# Designing an antibody against a halobacterial DUF7344 protein

The target is a DUF7344 domain-containing protein from Halobacteria, possibly a single domain of it. Its site is a largely acidic surface of helices, loops and strands.

Target sequence: MSPDDPVHDVGTLSLDACLELLSNRQRRVILEFFLDSETNHASVDELISEIINEEASRTGERPGHDAVASTMFHVHLPKFADANVLEYDTRHLEVRYRGDPLIEAAYAKIQEIE

Starting antibody Fv: VH: QVQLVQSGAEVKKPGSSVKVSCKASGGSFGKSKVSWVRQAPGQGLEWMGWINPASGAINYAQKFQGRVIITADESSNTAYMELNSLKSEDTAVYYCAKGDRREPGRTSPRKNRVKVIWGQGTMVTVSS VL: DIVLTQTPLSLPVSLGDQASISCRSSQSDSFEDDNDDQHWYLQKPGQSPKLLIYKNSKRASGVPDRFSGSGSGTDFTLKISRVEAEDLGVYFCSQNLFRSPKTFGAGTKLELK

Structure prediction before any mutation:
């Protein structure tokens, strides 16, 4: 390895993996939560609440907690964890944001559109 | 811009309670947790706990568990910290603080957009 | 509980000097080999604290680029490349982890010689 190789950021997603993560509004809410936070740590309950509050604010209707929680545990957390964008502590139901340079850049472009 | 405005200074006797208010002015608390931090005269900062006003989630520092009650009233944009069984070592300036979140992509690049807004502080003096 | 030890406790400078403040965490964390929840605050006399650095090295809104944060494991550093008069005050480091309370260092007073 060349001594002048740069130090790379954690995780480099393919474009297809990045777009898969970004294709869902609730996953974008989770990303925004961490990007706008001074900390990379949150409980799963905080993330569920963020999704519920975002949807209520946007649509005027509160989604059911159990439905959001089910999608969080069975879809969102596994997809983020498989991509190494989040770590998930199954014993304490806590999440650590790792991020990825591509997904953060892509999300910034999406915000310009929306 | 949102400002956090706290209630005025208080003088209390040992054994009594104090309830400090923290009102969001020029906006709302939004999605941010509201944290409570105190600073004894000439000393450092000590975290007491937080509340997420949107979800109602609460976390207390272990040192204050059982003596502190943190609440929020969404209709008045006000958070409260009540400290019971006051002792002279509870003499301090009490601060509320929240993260500030701007509309995505509106006024600044995402980097450097995070900040924390602090209330002006409330001096609580506990003396006999 | 986590103890954060700041050094020095007092740092006399001339304007234009480079300044460096260290913070060491008592928690040795072999599970979490990162330091992404370290914060730095500045408190000027008679004012509330102000966030300077979050997630170890990210500058908060409005913070000039002469401030930089770095560190890993238990050792963290705040650097000011050229001290200006508005930078004088007390600097606090802070750390939180998932299950540990948020903790502050005792402070470092940056003051004129």
């Amino acid at each position: 390895m060349s001594p002048d190789d740069p130090v790379h950021d954690v995780g480099t997603l393919s474009l297809d993996a990045c777009l898969e993560l970004l294709s869902n509004r609730q996953r974008r809410v989770i990303l925004e939560f961490f990007l706008d936070s001074e900390t990379n740590h949150a409980s799963v309950d905080e993330l569920i609440s963020e999704i519920i509050n975002e949807e209520a604010s946007r649509t005027g209707e509160r989604p059911g907690h159990d439905a959001v929680a089910s999608t969080m545990f069975h879809v969102h957390l596994p997809k983020f964890a498989d991509a190494n964008v989040l770590e998930y502590d199954t014993r304490h139901l806590e999440v650590r944001y790792r991020g990825d340079p591509l997904i953060e850049a892509a999300y910034a472009k999406i915000q310009e559109i929306e | 811009q949102v400002q956090l405005v706290q209630s005025g200074a208080e003088v209390k006797k040992p054994g009594s309670s104090v309830k400090v208010s923290c009102k969001a002015s020029g906006g709302s608390f939004g999605k941010s947790k509201v944290s409570w931090v105190r600073q004894a005269p000439g000393q450092g900062l000590e975290w007491m706990g937080w509340i997420n006003p949107a979800s109602g989630a609460i976390n207390y520092a272990q040192k204050f568990q059982g003596r502190v009650i943190i609440t929020a009233d969404e209709s008045s944009n006000t958070a409260y910290m009540e400290l019971n069984s006051l002792k002279s070592e509870d003499t301090a300036v009490y601060y509320c603080a929240k993260g500030d979140r701007r509309e995505p992509g509106r006024t600044s690049p995402r980097k450097n957009r995070v900040k924390v807004i602090w209330g002006q502080g409330t001096m609580v003096t506990v003396s006999s | 509980d986590i103890v954060l030890t700041q050094t020095p406790l007092s740092l006399p400078v001339s304007l234009g000097d480079q300044a460096s403040i260290s913070c060491r965490s008592s928690q040795s964390d072999s599970f979490e080999d990162d330091n992404d929840d370290q914060h730095w605050y500045l408190q000027k006399p008679g004012q509330s604290p102000k966030l300077l650095i979050y997630k170890n090295s990210k500058r908060a809104s409005g913070v000039p680029d002469r401030f930089s944060g770095s560190g890993s494991g238990t050792d963290f550093t705040l650097k000011i490349s050229r001290v200006e008069a508005e930078d004088l005050g007390v600097y606090f480091c802070s750390q939180n982890l998932f299950r540990s309370p948020k903790t502050f260092g005792a402070g470092t007073k940056l003051e004129l010689k």

All structures and binding effects described here come from prediction, not measurement. Numbering is sequential along each chain. Binder residues are labelled VH or VL, and all others belong to the target. The baseline is the best design so far.

## Variant 1

Problem: What do VL p.Tyr54Asn and VL p.Phe98Lys do?

Solution: The variant is expected to be a weaker binder. In the baseline, VL Tyr54 rests against Glu38, and VL Phe98 against His41 and Glu94. Losing both rings may cost packing, but no reliable pose emerges to confirm this.

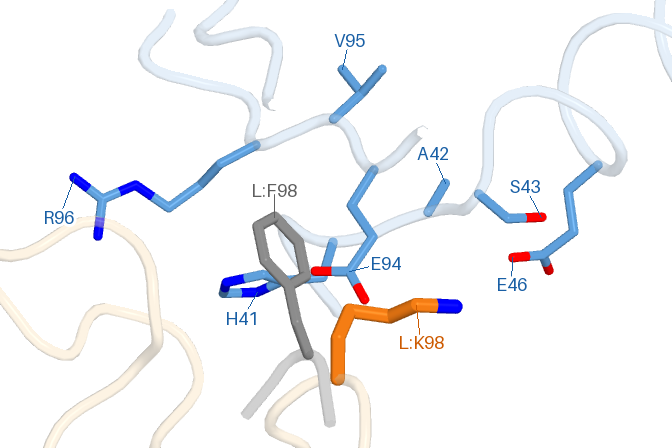
VL p.Phe98Lys near His41 and Glu94, with the old side chain gray, the new orange and target residues blue. Only one of the repeated predictions is pictured each time, with dashes for its possible hydrogen bonds; only those that persist from model to model count as bonds in the text.

## Variant 2

Problem: How do VL p.Asp37Tyr and VL p.His39Arg fare?

Solution: They are expected to reduce affinity sharply. In the baseline's CDR-L1, VL Asp37 hydrogen-bonds to Thr39 and the Asn40 backbone, and VL His39 to the Glu38 backbone. Larger side chains may crowd this target loop, although the new pose is uncertain.

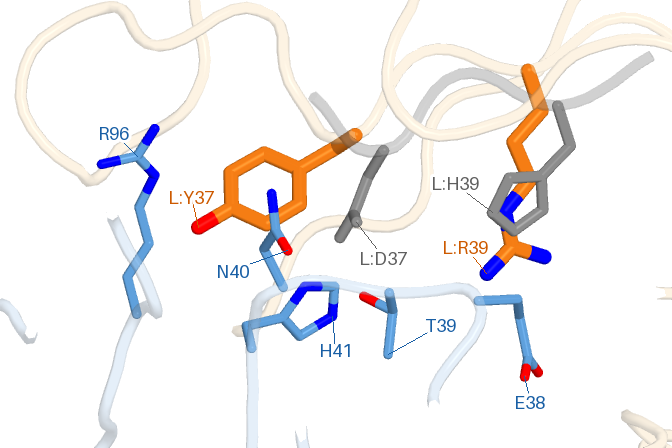
VL p.Asp37Tyr and VL p.His39Arg beside Glu38, Thr39 and Asn40.

## Variant 3

Problem: What follows from VL p.Asp34Glu with VL p.Tyr54Trp?

Solution: The predicted effect is negative. VL Asp34 only grazes Arg96, while framework residue VL Tyr54 lies against Glu38. Both replacements add bulk, but without a dependable pose neither can be blamed.

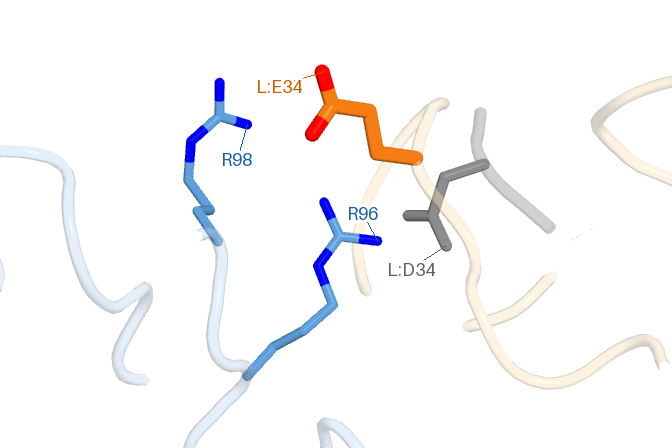
VL p.Asp34Glu near Arg96 and Arg98.

## Variant 4

Problem: What happens with VL p.Tyr54Asp and VL p.Lys55Val?

Solution: Predicted affinity is about unchanged. Both positions lose steady contact, including packing against Glu38 and hydrogen bonds from VL Lys55 to Asn40 and the Phe34 and Ser37 backbones. The binder shifts, and new contacts, such as VL Phe31 against His41, may compensate.

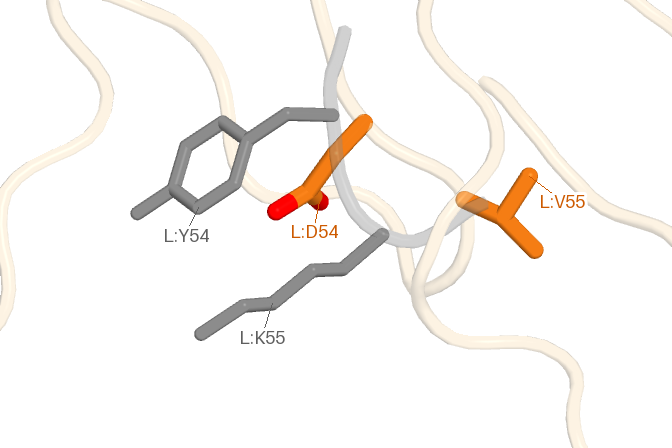
VL p.Tyr54Asp and VL p.Lys55Val, with the old binder overlaid on the new pose and no target residue close enough to draw.

## Variant 5

Problem: How do VH p.Ala54Thr and VL p.Asp36Tyr affect the design?

Solution: The predicted effect is neutral. VH Thr54 loses a marginal contact with Asn53. VL Tyr36 gives up the aspartate's salt bridge to Arg96 and hydrogen bond to Asn40. In the shifted pose, VL Asp29 pairs with Arg96, perhaps offsetting the loss.

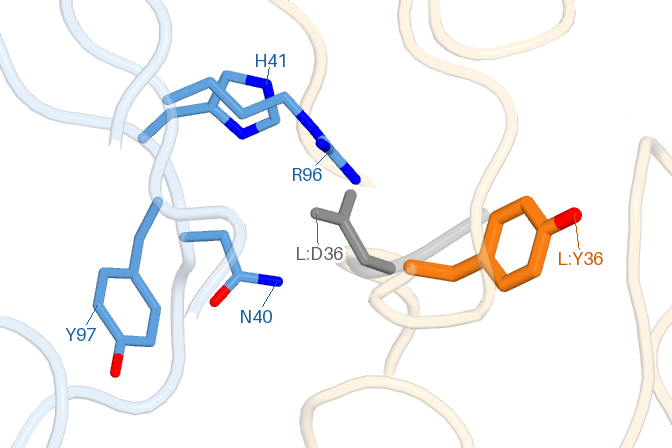
VL p.Asp36Tyr near Asn40 and Arg96.

## Variant 6

Problem: What comes of VH p.Lys33Tyr with VL p.Asp34Glu?

Solution: This pair is expected to reduce affinity. Tyrosine cannot reproduce the salt bridge from VH Lys33 to Glu46. However, the pose is unresolved, and VL p.Asp34Glu, near Arg96, also appears in variant 3, so either mutation could be responsible.

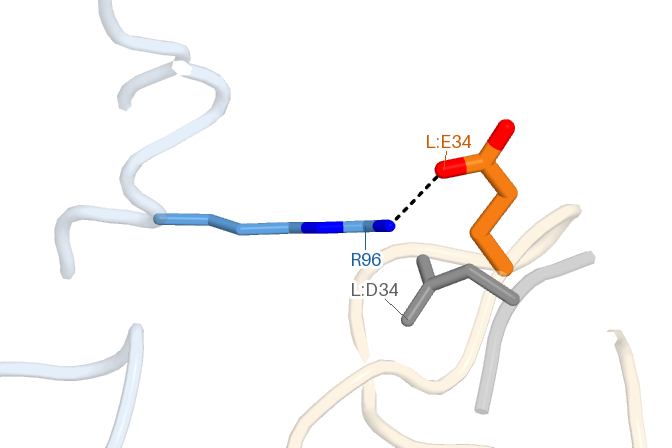
VL p.Asp34Glu beside Arg96.

## Variant 7

Problem: What do VH p.Lys31Arg and VL p.Phe98Leu do?

Solution: They are expected to enhance affinity, and both enter the baseline. VH Lys31 in CDR-H1 pairs only with Glu50, whereas arginine's broader charged group also reaches Glu32 and Asp36. VL Leu98 in CDR-L3 retains packing against His41 and Glu94 and adds Ala42. Either change could explain the gain.

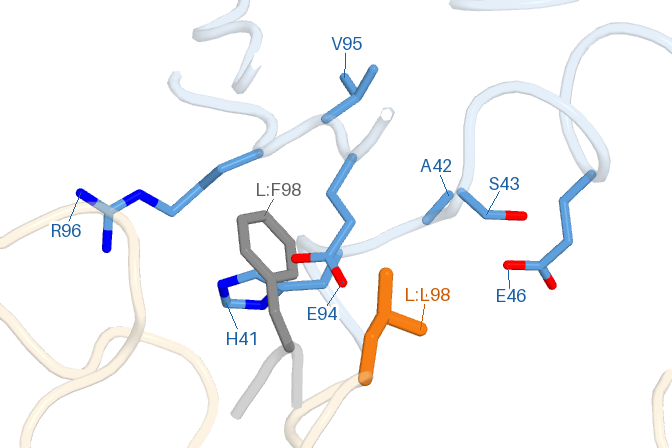
VL p.Phe98Leu near His41, Ala42 and Glu94.

## Variant 8

Problem: How do VH p.Gly30Asn and VH p.Ser55Leu fare?

Solution: The variant is expected to be a stronger binder and becomes the baseline. VH position 30 has no steady contact before or after. In CDR-H2, VH Ser55 skims Ser49 and Asn53, whereas leucine packs against Asp45 and Glu46. That packing may help, but contacts also change elsewhere: VH Arg31 and VH Pro104 gain Asn53, while VH Lys33 loses its Glu46 salt bridge.

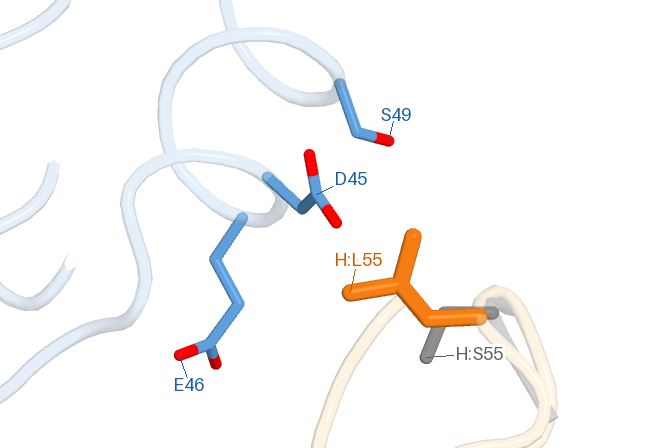
VH p.Ser55Leu near Asp45, Glu46 and Ser49, with the old binder overlaid on the new pose.

## Variant 9

Problem: What follows from VH p.Asp100Phe with VH p.Arg102Lys?

Solution: Expected affinity stays similar. In CDR-H3, VH position 100 still only brushes Asp36. VH Lys102 loses arginine's packing and backbone hydrogen bond but keeps the Glu32 salt bridge, suggesting that charge matters more than shape here.

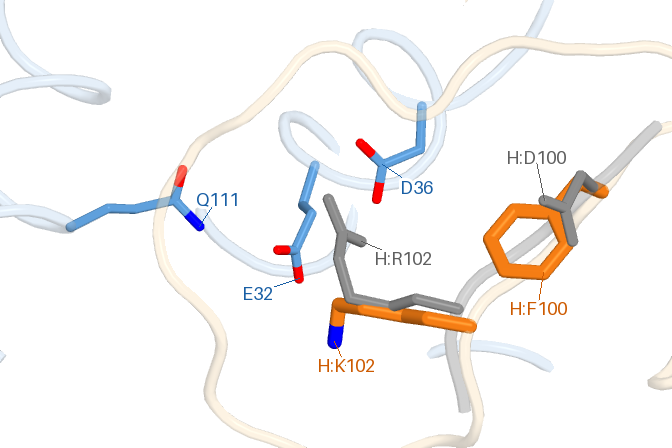
VH p.Asp100Phe and VH p.Arg102Lys near Glu32 and Asp36.

## Variant 10

Problem: What happens with VH p.Ser108Val and VL p.Phe31Trp?

Solution: The predicted effect is neutral. VH Val108 loses a faint contact with Gln111. VL Trp31 extends phenylalanine's packing against Glu87 and Arg96 to Tyr88, Asp89 and Val95, but VL Arg99 stops packing against Glu94, possibly cancelling any benefit.

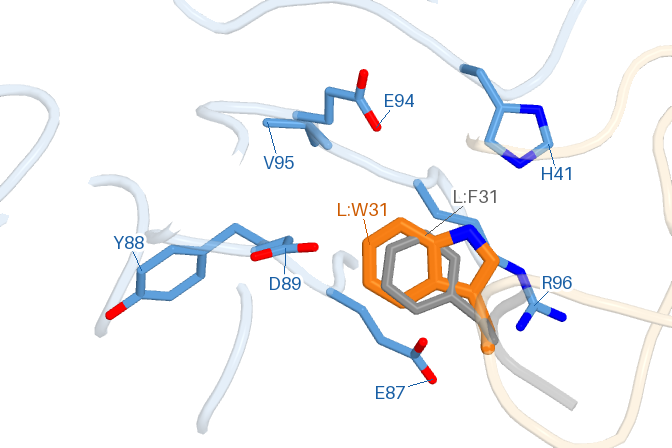
VL p.Phe31Trp near Glu87, Tyr88, Asp89 and Arg96.

## Variant 11

Problem: How do VH p.Pro109Glu and VL p.Lys58Arg affect the design?

Solution: Little change in affinity is expected. VH position 109 remains at the fringe of Gln111, while VL Arg58 turns a glancing contact with Glu104 into a salt bridge. Lost hydrogen bonds from the CDR-H3 backbone to Asp36 and Ser57 may offset this.

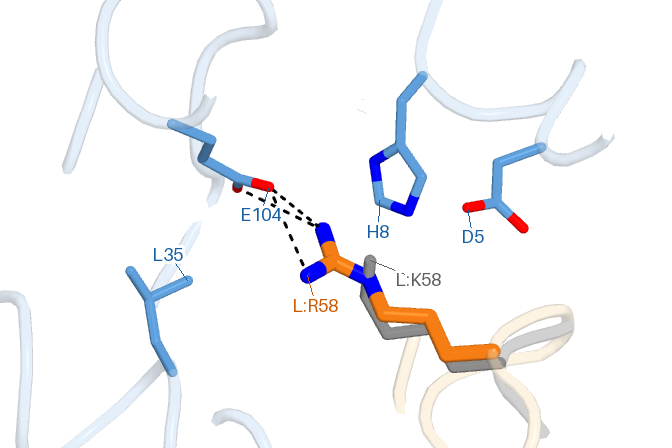
VL p.Lys58Arg near Leu35 and Glu104.

## Variant 12

Problem: What comes of VH p.Ser108Asn with VL p.Phe31Leu?

Solution: The variant is expected to bind about as well as the baseline. Neither new residue touches the target steadily. The slight Gln111 contact and the ring's packing against Glu87 and Arg96 therefore seem dispensable.

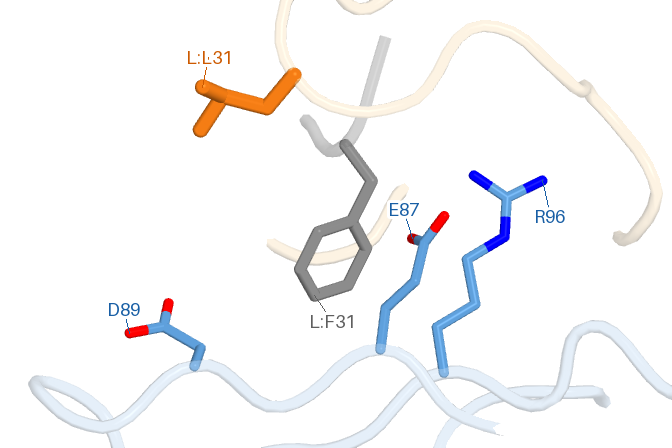
VL p.Phe31Leu with Glu87, Asp89 and Arg96.

## Variant 13

Problem: What do VH p.Pro104Thr and VL p.Tyr54Gln do?

Solution: The predicted effect is strongly negative. In the baseline, VH Pro104 sits against Asn53 and Glu54, its backbone bonding to Ser57, and VL Tyr54 meets Glu38. The variant cannot be placed reliably. Because variant 4 tolerates losing the tyrosine, proline's shaping of CDR-H3 may matter, though this pair cannot establish that.

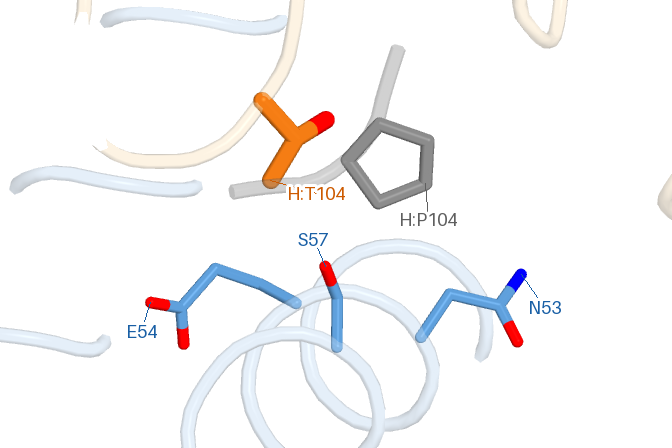
VH p.Pro104Thr near Asn53, Glu54 and Ser57.

## Variant 14

Problem: How do VH p.Pro109Trp and VL p.Asp33Glu fare?

Solution: Predicted affinity holds roughly level. Where proline hardly reaches Gln111, VH Trp109 lies against Glu32, Leu35, Tyr107, Ala108 and Gln111. VL Glu33 loses the aspartate's salt bridge to Arg96, so the two changes may cancel.

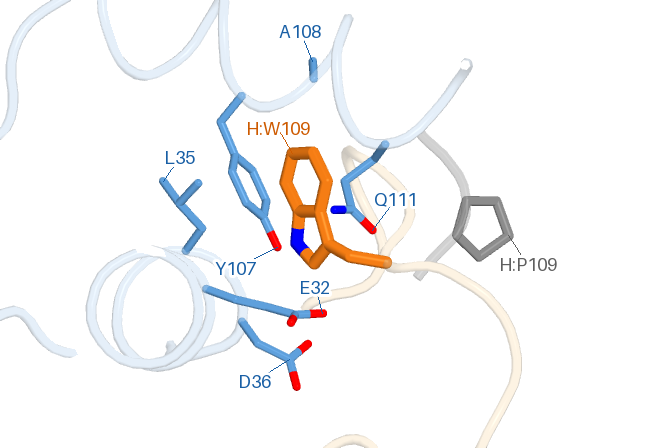
VH p.Pro109Trp near Leu35, Tyr107 and Gln111, with the old binder overlaid on the new pose.

## Variant 15

Problem: What follows from VL p.Phe31Asn with VL p.Tyr54Phe?

Solution: No clear change in affinity is predicted. VL Asn31 loses the packing against Glu87 and Arg96, again suggesting that ring is optional. VL Phe54 still rests against Glu38, so tyrosine's hydroxyl appears unnecessary.

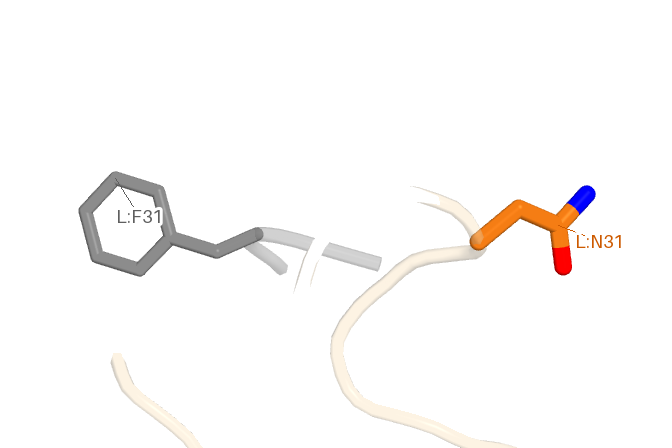
VL p.Phe31Asn, with the old binder overlaid on the new pose and no target residue close enough to draw.

## Variant 16

Problem: What happens with VH p.Ser108Ala and VL p.Asp36Lys?

Solution: They are expected to enhance affinity, and both join the baseline. VH Ala108 packs against Gln111, which serine only grazes. VL Lys36 trades the aspartate's Arg96 salt bridge for a hydrogen bond to the Arg98 backbone and another from its own backbone to Asn40. VL Asp37 releases Thr39 and Asn40 to pair with Arg96, which may accommodate the charge reversal. Neither mutation can be credited alone.

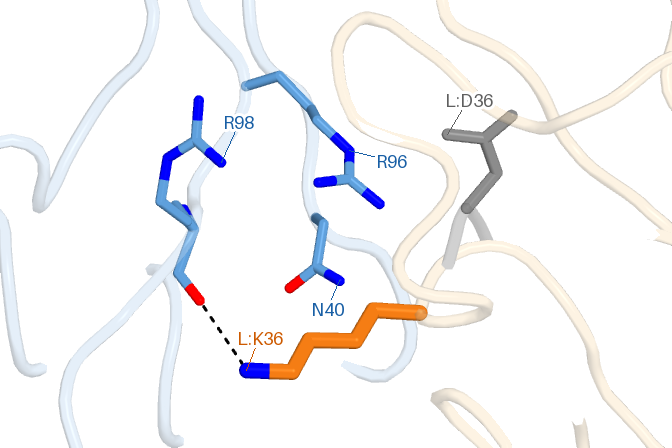
VL p.Asp36Lys near Asn40, Arg96 and Arg98.

## The resulting design

Variant 16 is the best overall and is expected to be a much stronger binder than the start. It carries p.Gly30Asn, p.Lys31Arg, p.Ser55Leu and p.Ser108Ala in VH, and p.Asp36Lys and p.Phe98Leu in VL.

Final sequence: VH: QVQLVQSGAEVKKPGSSVKVSCKASGGSFNRSKVSWVRQAPGQGLEWMGWINPALGAINYAQKFQGRVIITADESSNTAYMELNSLKSEDTAVYYCAKGDRREPGRTAPRKNRVKVIWGQGTMVTVSS VL: DIVLTQTPLSLPVSLGDQASISCRSSQSDSFEDDNKDQHWYLQKPGQSPKLLIYKNSKRASGVPDRFSGSGSGTDFTLKISRVEAEDLGVYFCSQNLLRSPKTFGAGTKLELK

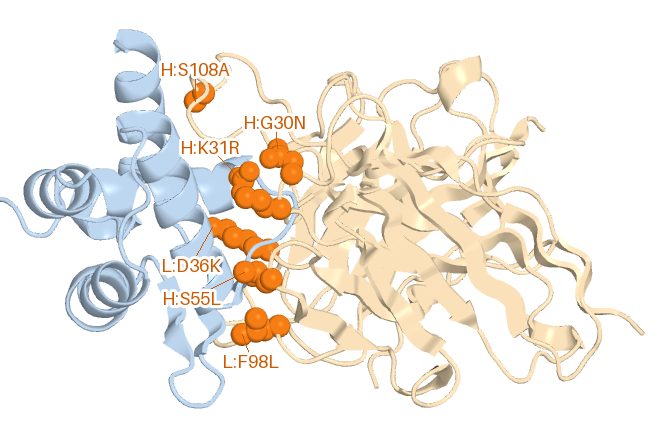
The final complex, with the target pale blue, the binder pale orange and mutated side chains as orange spheres.

## What this target wants

The predictions favor positive side chains facing the target's acids: VH Arg31 and VH Arg101 at Glu50, VH Lys33 at Glu46, VH Arg102 at Glu32, VH Arg113 at Asp36, VL Lys58 at Glu104, and VL Arg99 at Asp89 and Glu94. Basic Arg96 instead draws aspartates at VL positions 29, 34 and 37.

For packing, they favor leucine at VH position 55 and VL position 98, alanine at VH position 108, proline at VH position 104, and tyrosine or phenylalanine at VL position 54. VL Lys36 and VL Lys55 supply hydrogen bonds around Asn40.

With the caveat that every mutation is tested in a pair, the predictions discourage enlarging VL Asp34, VL Asp37 or VL His39, removing the charge of VH Lys33, and replacing VH Pro104. Tryptophan at VL position 31 or VH position 109 broadens contact, yet neither variant improves predicted affinity.